# Tuning a nanobody against an Aeromonas repeat protein

The target is a tetratricopeptide repeat protein from Aeromonas. Its binding site spans several helices and their connecting loops, with aromatic and aliphatic side chains bordered by polar and charged ones. The binder is a nanobody of 118 residues.

Target sequence: MTYGEYTGDDAAHDMIEKEKFMKQKYQEAVSYEFGIGVDADFLKAIEIYEIAALRGHPQSNLKLGILYFHGHGVTQNINKAIKYFWKAGERGCALSYFTLGWIYDEGVLIPKDDDKAEYCYKKSAEKGNGNAQYNLSQLCLKISEKKAKKSYEKNQ

Starting nanobody: QVQLVESGGGLVQAGGSLRLSCVVSGSSLYFNDIGWYRQAPGKQRELVAAINYRGSTNYVDSVKGRFTISKDNAKKTVYLQMNSLKPEDTADYFCNLRDVLDPLIDVWGQGTQVTVSS

Predicted structure:
């Protein structure tokens, strides 16, 4: 750190240090989640994941979503899981959008929502997720079949 | 701590049936790939049956038509129904759970022994 003017090199260094901090917290949280070199402690893992997630770390938001989705060491909470998955998706996590798409498509612990499922699958597929592209295609076929059935029933 | 506990193994006569259970604790069964594997003495562990997160099943050729994998999301239990058992089915049977969301979650049970006498 130099006295005087804060420069572009200082900003780049600060960004690198912020990324290092988030990565270190992420790895520390993984260690507590799985008991790597420490006794496993899911509550502590969550606390540490939240430090990085609050700062925008996508993988930490994804992990928190997973923990609440399954109830790993915490009470299952689909609404929290969805919030964390959205945060991770907005930060570029294709897997989180794929997961959201599947949750809305299947109606896992919430009512089905074809519009949100389609949106999330599209966002994930745009980032190269092949499973999302496959599920999007299947969802679009289901939607087309529903429209065709409604047209038939209306004409009866 | 996701844990898998198998049960239902034992000694059975050739032609008989057994139903194996794998009870999962510490996780839901949603969005998981789950499989039954077996290992005979002196042999490598081999896949027997799998059910993926979409519900599609796959079987090794030697058990097709005799074994059925299924799951119950509410009971967090995966089953292997084994019919028309043969002595070559004798092995330790293990269940495996892989999280589609997190590849670090790849968990095995301790196994249950199946012995088929001729």
């Amino acid at each position: 750190m130099t006295y005087g003017e804060y420069t572009g090199d200082d900003a780049a260094h600060d960004m690198i240090e912020k990324e290092k901090f988030m990565k270190q917290k992420y790895q520390e949280a993984v260690s507590y989640e799985f008991g790597i070199g420490v006794d496993a402690d899911f509550l502590k893992a969550i606390e540490i994941y939240e430090i990085a997630a609050l700062r925008g770390h996508p993988q930490s938001n994804l992990k928190l979503g997973i923990l609440y989705f399954h109830g790993h060491g915490v009470t299952q909470n689909i609404n929290k899981a969805i919030k964390y998955f959205w945060k991770a998706g907005e930060r570029g996590c294709a897997l989180s959008y794929f997961t959201l798409g599947w949750i809305y498509d299947e109606g896992v612990l919430i009512p089905k929502d074809d519009d949100k499922a389609e949106y999330c699958y599209k966002k994930s597929a745009e980032k190269g997720n092949g499973n999302a592209q496959y599920n999007l295609s299947q969802l679009c076929l289901k939607i087309s079949e529903k429209k065709a059935k409604k047209s038939y029933e209306k004409n009866q | 701590q996701v844990q898998l506990v198998e049960s239902g193994g034992g000694l059975v006569q050739a032609g008989g049936s057994l139903r194996l259970s794998c009870v999962v604790s510490g996780s839901s069964l949603y969005f998981n790939d789950i499989g039954w594997y077996r290992q005979a003495p002196g042999k490598q562990r081999e896949l027997v049956a799998a059910i993926n997160y979409r519900g599609s099943t796959n079987y090794v050729d030697s058990v097709k038509g005799r074994f059925t994998i299924s799951k119950d999301n509410a009971k967090k239990t995966v089953y292997l129904q084994m019919n028309s058992l043969k002595p070559e089915d004798t092995a330790d049977y293990f269940c495996n759970l892989r999280d589609v969301l997190d590849p670090l979650i790849d968990v095995w049970g301790q196994g249950t022994q199946v012995t088929v006498s001729s």

Residues are numbered sequentially along each chain, not by an antibody scheme. At the start, the nanobody's CDR1 loop lies against target Phe69, His70, His72 and Trp102. CDR2 reaches target Asn131, Tyr134 and Asn135, while CDR3 extends toward target Phe34, Lys63 and Ile66.

Each candidate is a mutation of the parent, meaning the best design so far. Every structure and outcome here comes from computation, not from a measurement at the bench.

## 1. Ser28Asn

Might the Ser28Asn candidate be expected to bind the target more poorly?

Result: No, it is predicted to bind better. In CDR1, Ser28 hydrogen-bonds to target His70, including a link between their backbones. Asn28 lacks that backbone link here, but still bonds to His70, packs against it and adds a hydrogen bond to the backbone of target Phe69. The longer amide probably reaches partners that serine cannot. This candidate becomes the parent.

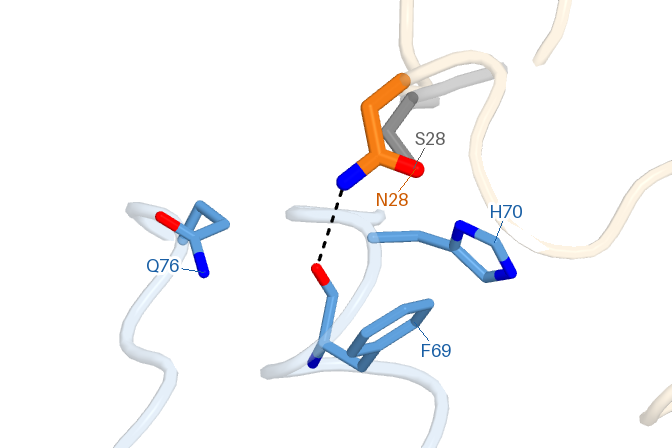
Ser28Asn beside target Phe69, His70 and Gln76, with the old side chain in gray, the new one in orange and target residues in blue. Throughout, dashed lines are the polar contacts of just the one model drawn; the text follows the consensus of the predictions, so the two can differ.

## 2. Tyr30Asn

Does Tyr30Asn favor binding or disfavor it?

Result: The prediction strongly disfavors it. Tyr30 in CDR1 rests against target Phe69, Trp102, Val108 and Leu109. With asparagine, the nanobody cannot be placed reliably on the target. A small polar amide is probably a poor substitute for a ring on this hydrophobic patch, and Tyr30 stays.

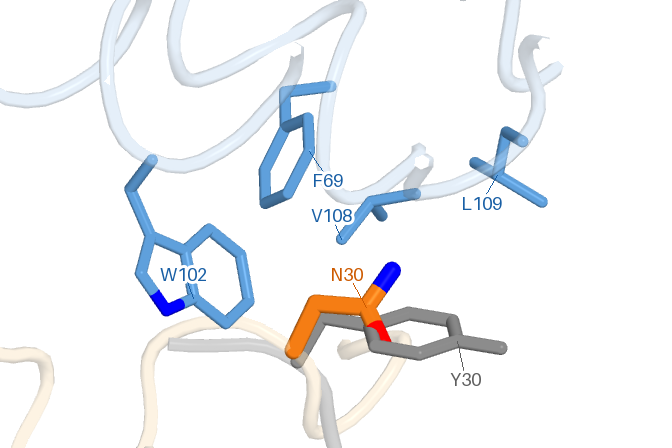
Tyr30Asn overlaid on the parent's pose, with target Phe69, Trp102, Val108 and Leu109.

## 3. Arg54Thr

Is the Arg54Thr candidate a poorer binder than the parent?

Result: Yes, it is modelled as a poorer binder. Arg54 in CDR2 hydrogen-bonds to target Asn131 and Asn135 and leans on Tyr134. Threonine makes no consistent contact with the target, presumably because it is too short to span the gap. The parent keeps arginine.

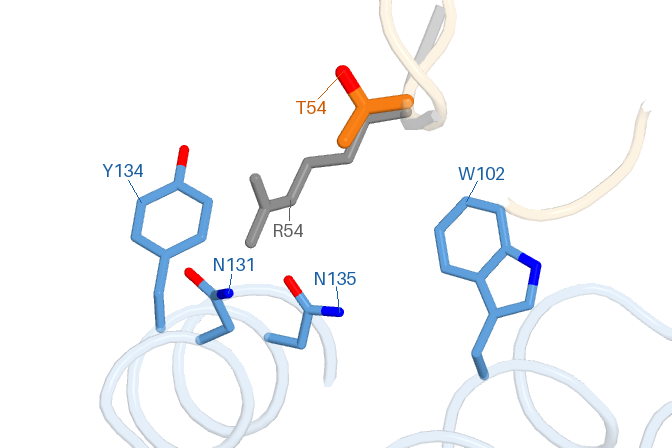
Arg54Thr with target Trp102, Asn131, Tyr134 and Asn135.

## 4. Ser27Ala

Does binding get worse or better with Ser27Ala?

Result: Much worse, according to the prediction. Ser27 in CDR1 hydrogen-bonds to target His72, and the alanine version yields no dependable complex. Since alanine removes only the hydroxyl, that small polar group seems important for holding the loop in place. Serine stays.

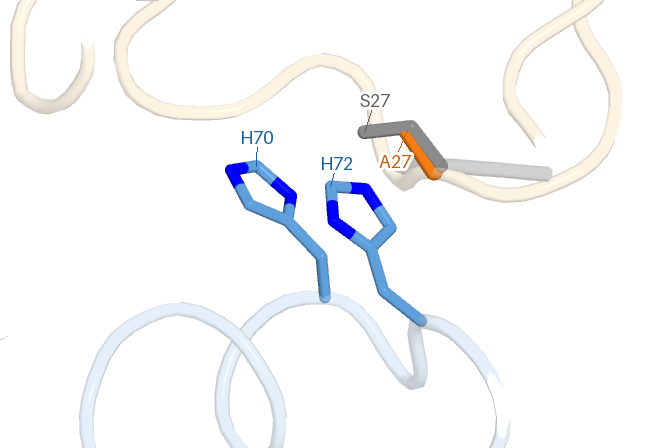
Ser27Ala with target His70 and His72.

## 5. Arg54Tyr

Should we expect poorer binding from Arg54Tyr?

Result: Yes, far poorer binding is expected. No trustworthy bound arrangement emerges, so there are no new contacts to inspect. Tyrosine can form hydrogen bonds, but its rigid ring may be unable to follow arginine's flexible path to target Asn131 and Asn135. The mutation is dropped.

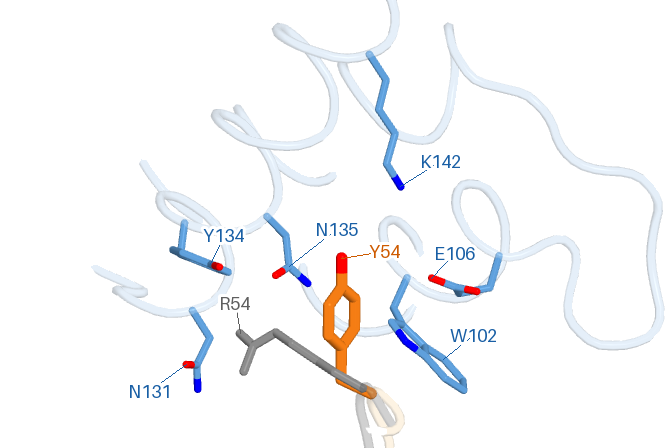
Arg54Tyr overlaid on the parent's pose, with target residues including Asn131, Tyr134 and Asn135.

## 6. Arg54Phe

Does Arg54Phe help binding or hinder it?

Result: It greatly hinders predicted binding. Phenylalanine could in principle pack against target Tyr134, but its side chain cannot hydrogen-bond to the nearby asparagines as arginine does. The nanobody's placement is again uncertain, which suggests that a ring cannot replace a long, flexible donor here. Arg54 remains.

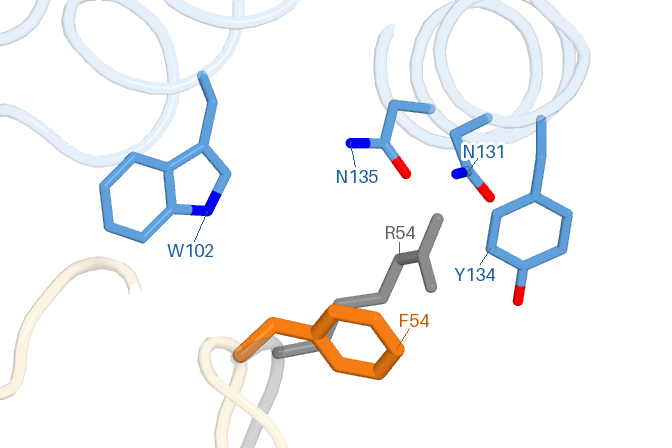
Arg54Phe overlaid on the parent's pose, with target Trp102, Asn131, Tyr134 and Asn135.

## 7. Asp102Asn

Does Asp102Asn make a poorer binder than the parent?

Result: Yes, its computed binding is weaker. Asp102 in CDR3 forms a salt bridge with target Lys63 while sitting near the negative charge of target Glu33. Asparagine removes that repulsion, hydrogen-bonds to both residues and touches target Ile66. The trade looks attractive, but the salt bridge is apparently worth more, and aspartate stays.

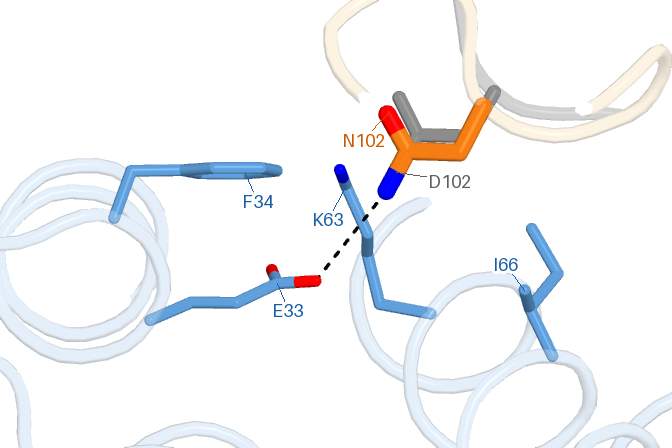
Asp102Asn with target Glu33, Phe34, Lys63 and Ile66.

## 8. Tyr30Val

Is binding likely to be worse or better with Tyr30Val?

Result: Far worse, as modelled. Valine is hydrophobic, yet like asparagine at this position it gives no convincing complex. The target patch from Phe69 to Leu109 seems to need the reach and broad face of a ring as well as greasiness. The parent is unchanged.

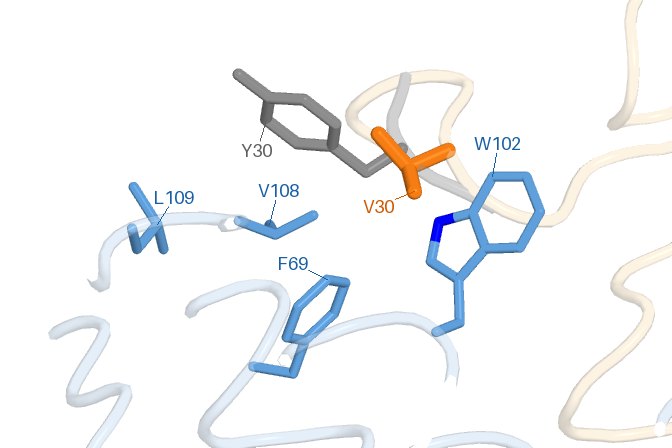
Tyr30Val with target Phe69, Trp102, Val108 and Leu109.

## 9. Asn32Met

Might Asn32Met be expected to weaken binding?

Result: No, stronger binding is expected. Asn32 in CDR1 only grazes target His70, whereas methionine packs against it. A longer, flexible, nonpolar side chain plausibly settles better on the histidine ring. The new parent is Ser28Asn + Asn32Met.

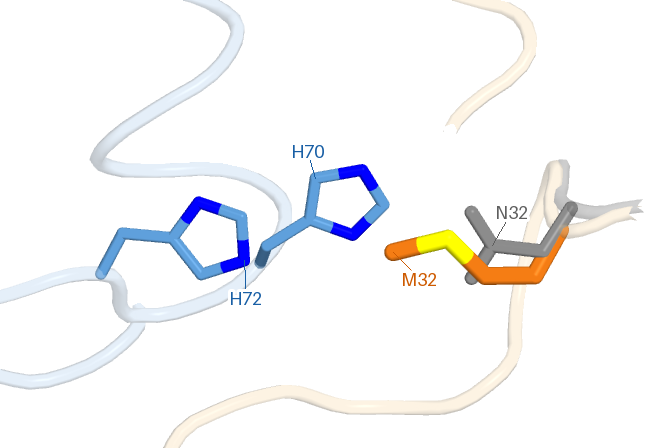
Asn32Met with target His70 and His72.

## 10. Phe31Tyr

Does Phe31Tyr work for binding or against it?

Result: Heavily against it, in the prediction. Phe31 in CDR1 sits among target Phe69, Phe98, Thr99 and Trp102. Tyrosine keeps contact with Thr99 and Trp102 but loses the phenylalanines. Its added hydroxyl is probably too bulky or too polar for this largely hydrophobic pocket, and the mutation is not kept.

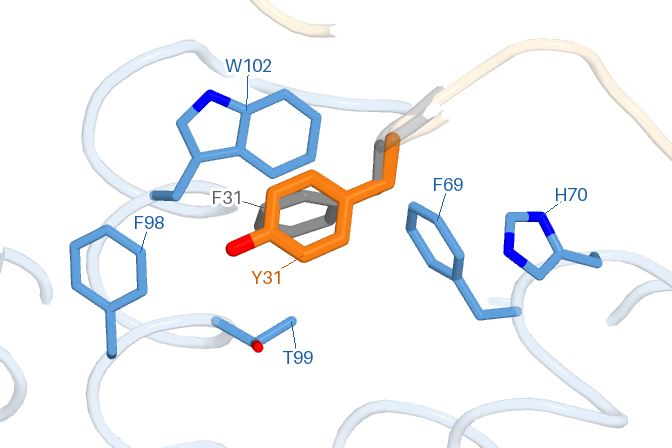
Phe31Tyr with target Phe69, His70, Phe98, Thr99 and Trp102.

## 11. Ser27Gln

Is the Ser27Gln candidate a weaker binder than the parent?

Result: Yes, it is predicted to be much weaker. Where serine bonds to target His72, glutamine leaves the nanobody without a well-defined position on the target. Taken with the alanine result, this suggests that the side chain must be both polar and small. Ser27 is retained.

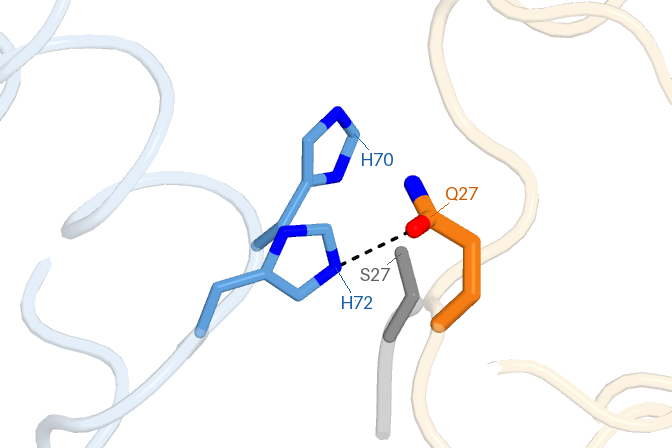
Ser27Gln with target His70 and His72.

## 12. Asp102Glu

Does binding worsen or improve with Asp102Glu?

Result: Predicted binding worsens. Glutamate keeps the salt bridge to target Lys63, remains near Glu33 and adds packing against Phe34. Elsewhere, however, binder Asn28 loses the backbone link to target His70 that it has in this parent. Binder Phe31 also parts from target Phe69, and binder Ile105 from target Phe34. The extra length may nudge the whole interface, and the parent stands.

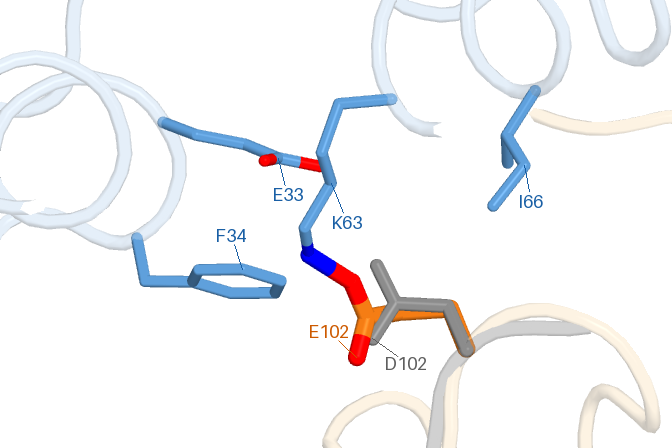
Asp102Glu with target Glu33, Phe34, Lys63 and Ile66.

## 13. Leu101Tyr

Would the Leu101Tyr candidate be expected to bind less well?

Result: Yes, a large drop is expected. Leu101 in CDR3 nestles against target Ile66, Phe69 and Thr99. With tyrosine, no reliable binding geometry appears, perhaps because the long, polar-tipped ring overfills a space suited to leucine. Leu101 stays.

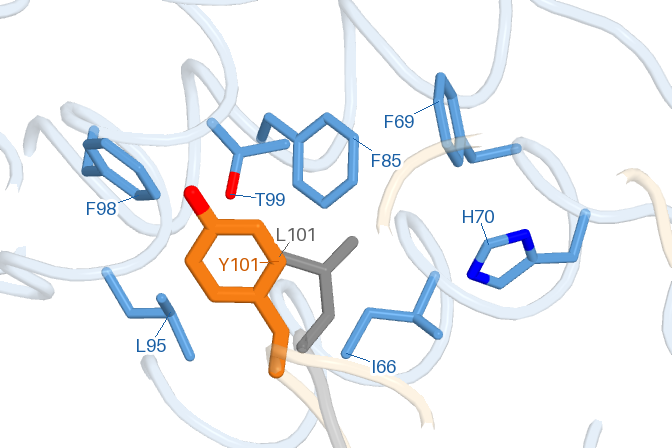
Leu101Tyr overlaid on the parent's pose, with target residues including Ile66, Phe69, Leu95 and Thr99.

## 14. Asp102Ser

Is Asp102Ser favorable or unfavorable for binding?

Result: It is computed to be very unfavorable. Serine hydrogen-bonds to target Lys63 and touches Ile66, but the salt bridge is gone. As with asparagine, a neutral hydrogen bond seems unable to replace the charge pairing. The parent keeps Asp102.

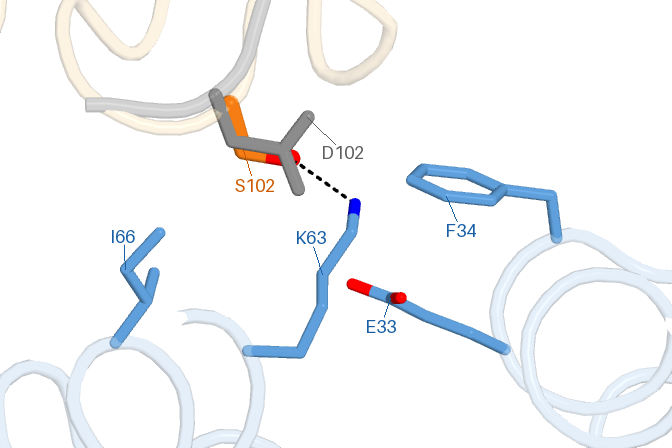
Asp102Ser with target Glu33, Phe34, Lys63 and Ile66.

## 15. Phe31Leu

Is the Phe31Leu candidate a poorer binder than the parent?

Result: No, it is predicted to be a far better one. Leucine keeps the packing against target Phe69, Phe98 and Trp102 and gives up Thr99. Meanwhile, binder Tyr53 in CDR2 gains a hydrogen bond and packing with target Asn131. A smaller hydrophobic residue may let the neighboring loop settle closer, which would also fit the poor showing of the larger tyrosine. The mutation joins the parent.

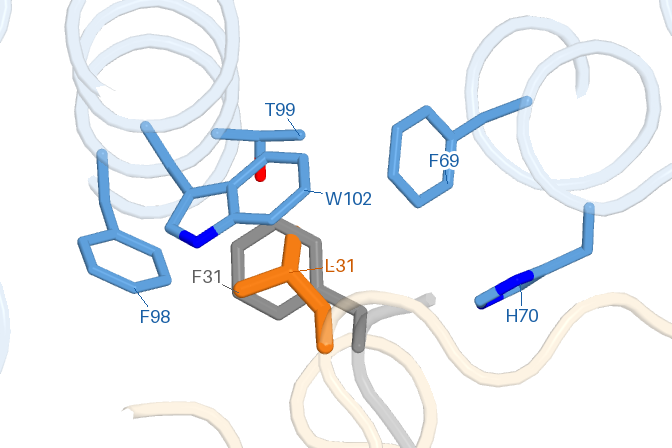
Phe31Leu with target Phe69, His70, Phe98, Thr99 and Trp102.

## 16. Asn28Gln

Does binding get worse or better with Asn28Gln?

Result: Worse, the prediction says. Glutamine preserves the hydrogen bonds to target His70 and the Phe69 backbone, and even adds packing against Phe69. The contacts do not explain the decline. Asn28 stays.

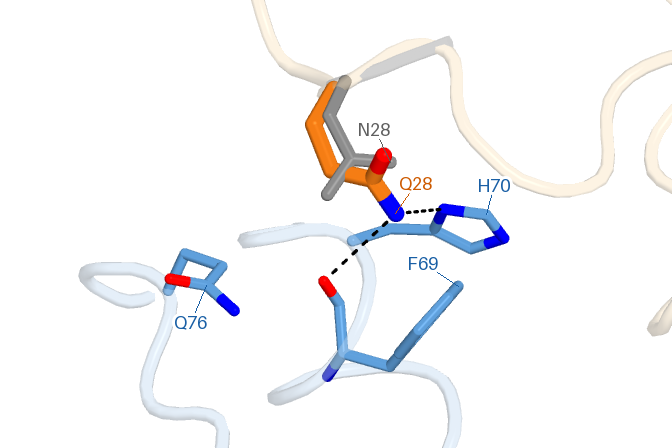
Asn28Gln with target Phe69, His70 and Gln76.

## 17. Asp102Glu

With Leu31 now in the parent, might Asp102Glu be expected to weaken binding?

Result: No, predicted binding is about the same. Glutamate again pairs with target Lys63, lies near Glu33 and adds contact with Phe34, but the earlier losses elsewhere do not recur. This parent may accommodate the longer side chain more easily. With no clear gain, aspartate is kept.

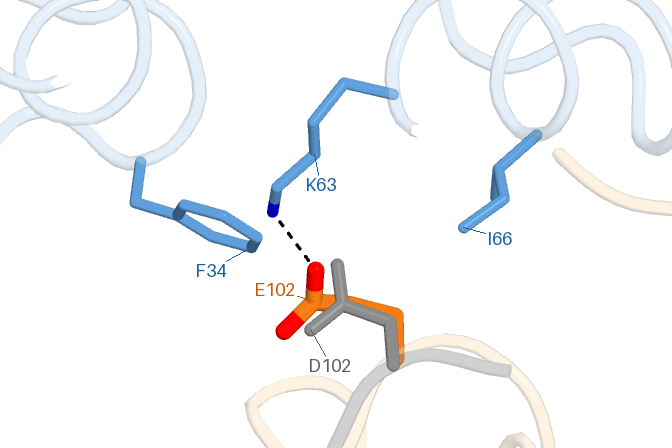
Asp102Glu with target Phe34, Lys63 and Ile66.

## The final design

The best design is Ser28Asn + Phe31Leu + Asn32Met, with all its mutations in CDR1. It is predicted to bind far better than the starting nanobody, and its interface is modelled with confidence.

Final nanobody: QVQLVESGGGLVQAGGSLRLSCVVSGSNLYLMDIGWYRQAPGKQRELVAAINYRGSTNYVDSVKGRFTISKDNAKKTVYLQMNSLKPEDTADYFCNLRDVLDPLIDVWGQGTQVTVSS

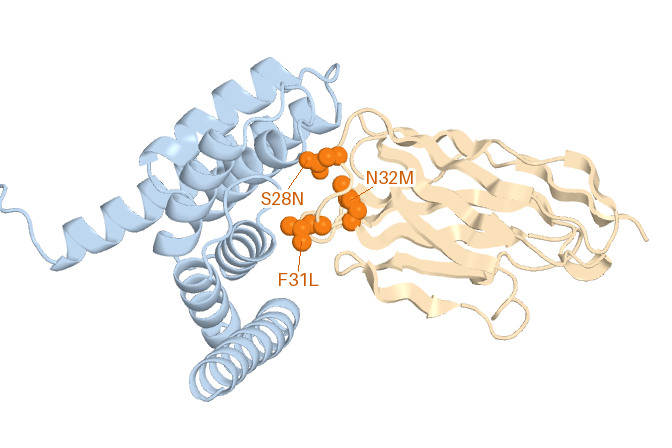
The whole final complex, with the target in pale blue, the nanobody in pale orange and the side chains that differ from the start as orange spheres.

## What this target wants from a binder

At the center, the predictions favor hydrophobic side chains of well-matched size around target Phe69, Phe98 and Trp102. That means a broad tyrosine ring at binder position 30 and leucines at 31 and 101. Along target His70 and His72, they favor a small hydroxyl at binder position 27, asparagine at 28 and methionine at 32.

At the edges, they favor binder Arg54 reaching target Asn131 and Tyr134, and a negative charge at binder position 102 facing target Lys63, despite nearby Glu33. Aspartate is the safer choice there, since glutamate matches it only in the Leu31 parent. Binder Val2, Tyr53, Asp99 and Leu104 also touch the target, but no candidate tests them.

The predictions argue against shrinking binder Tyr30, placing tyrosine at 31 or 101, swapping Ser27 for alanine or glutamine, and lengthening Asn28. They also discourage a short or aromatic residue at 54 and a neutral one at 102, even when that neutral residue offers new hydrogen bonds.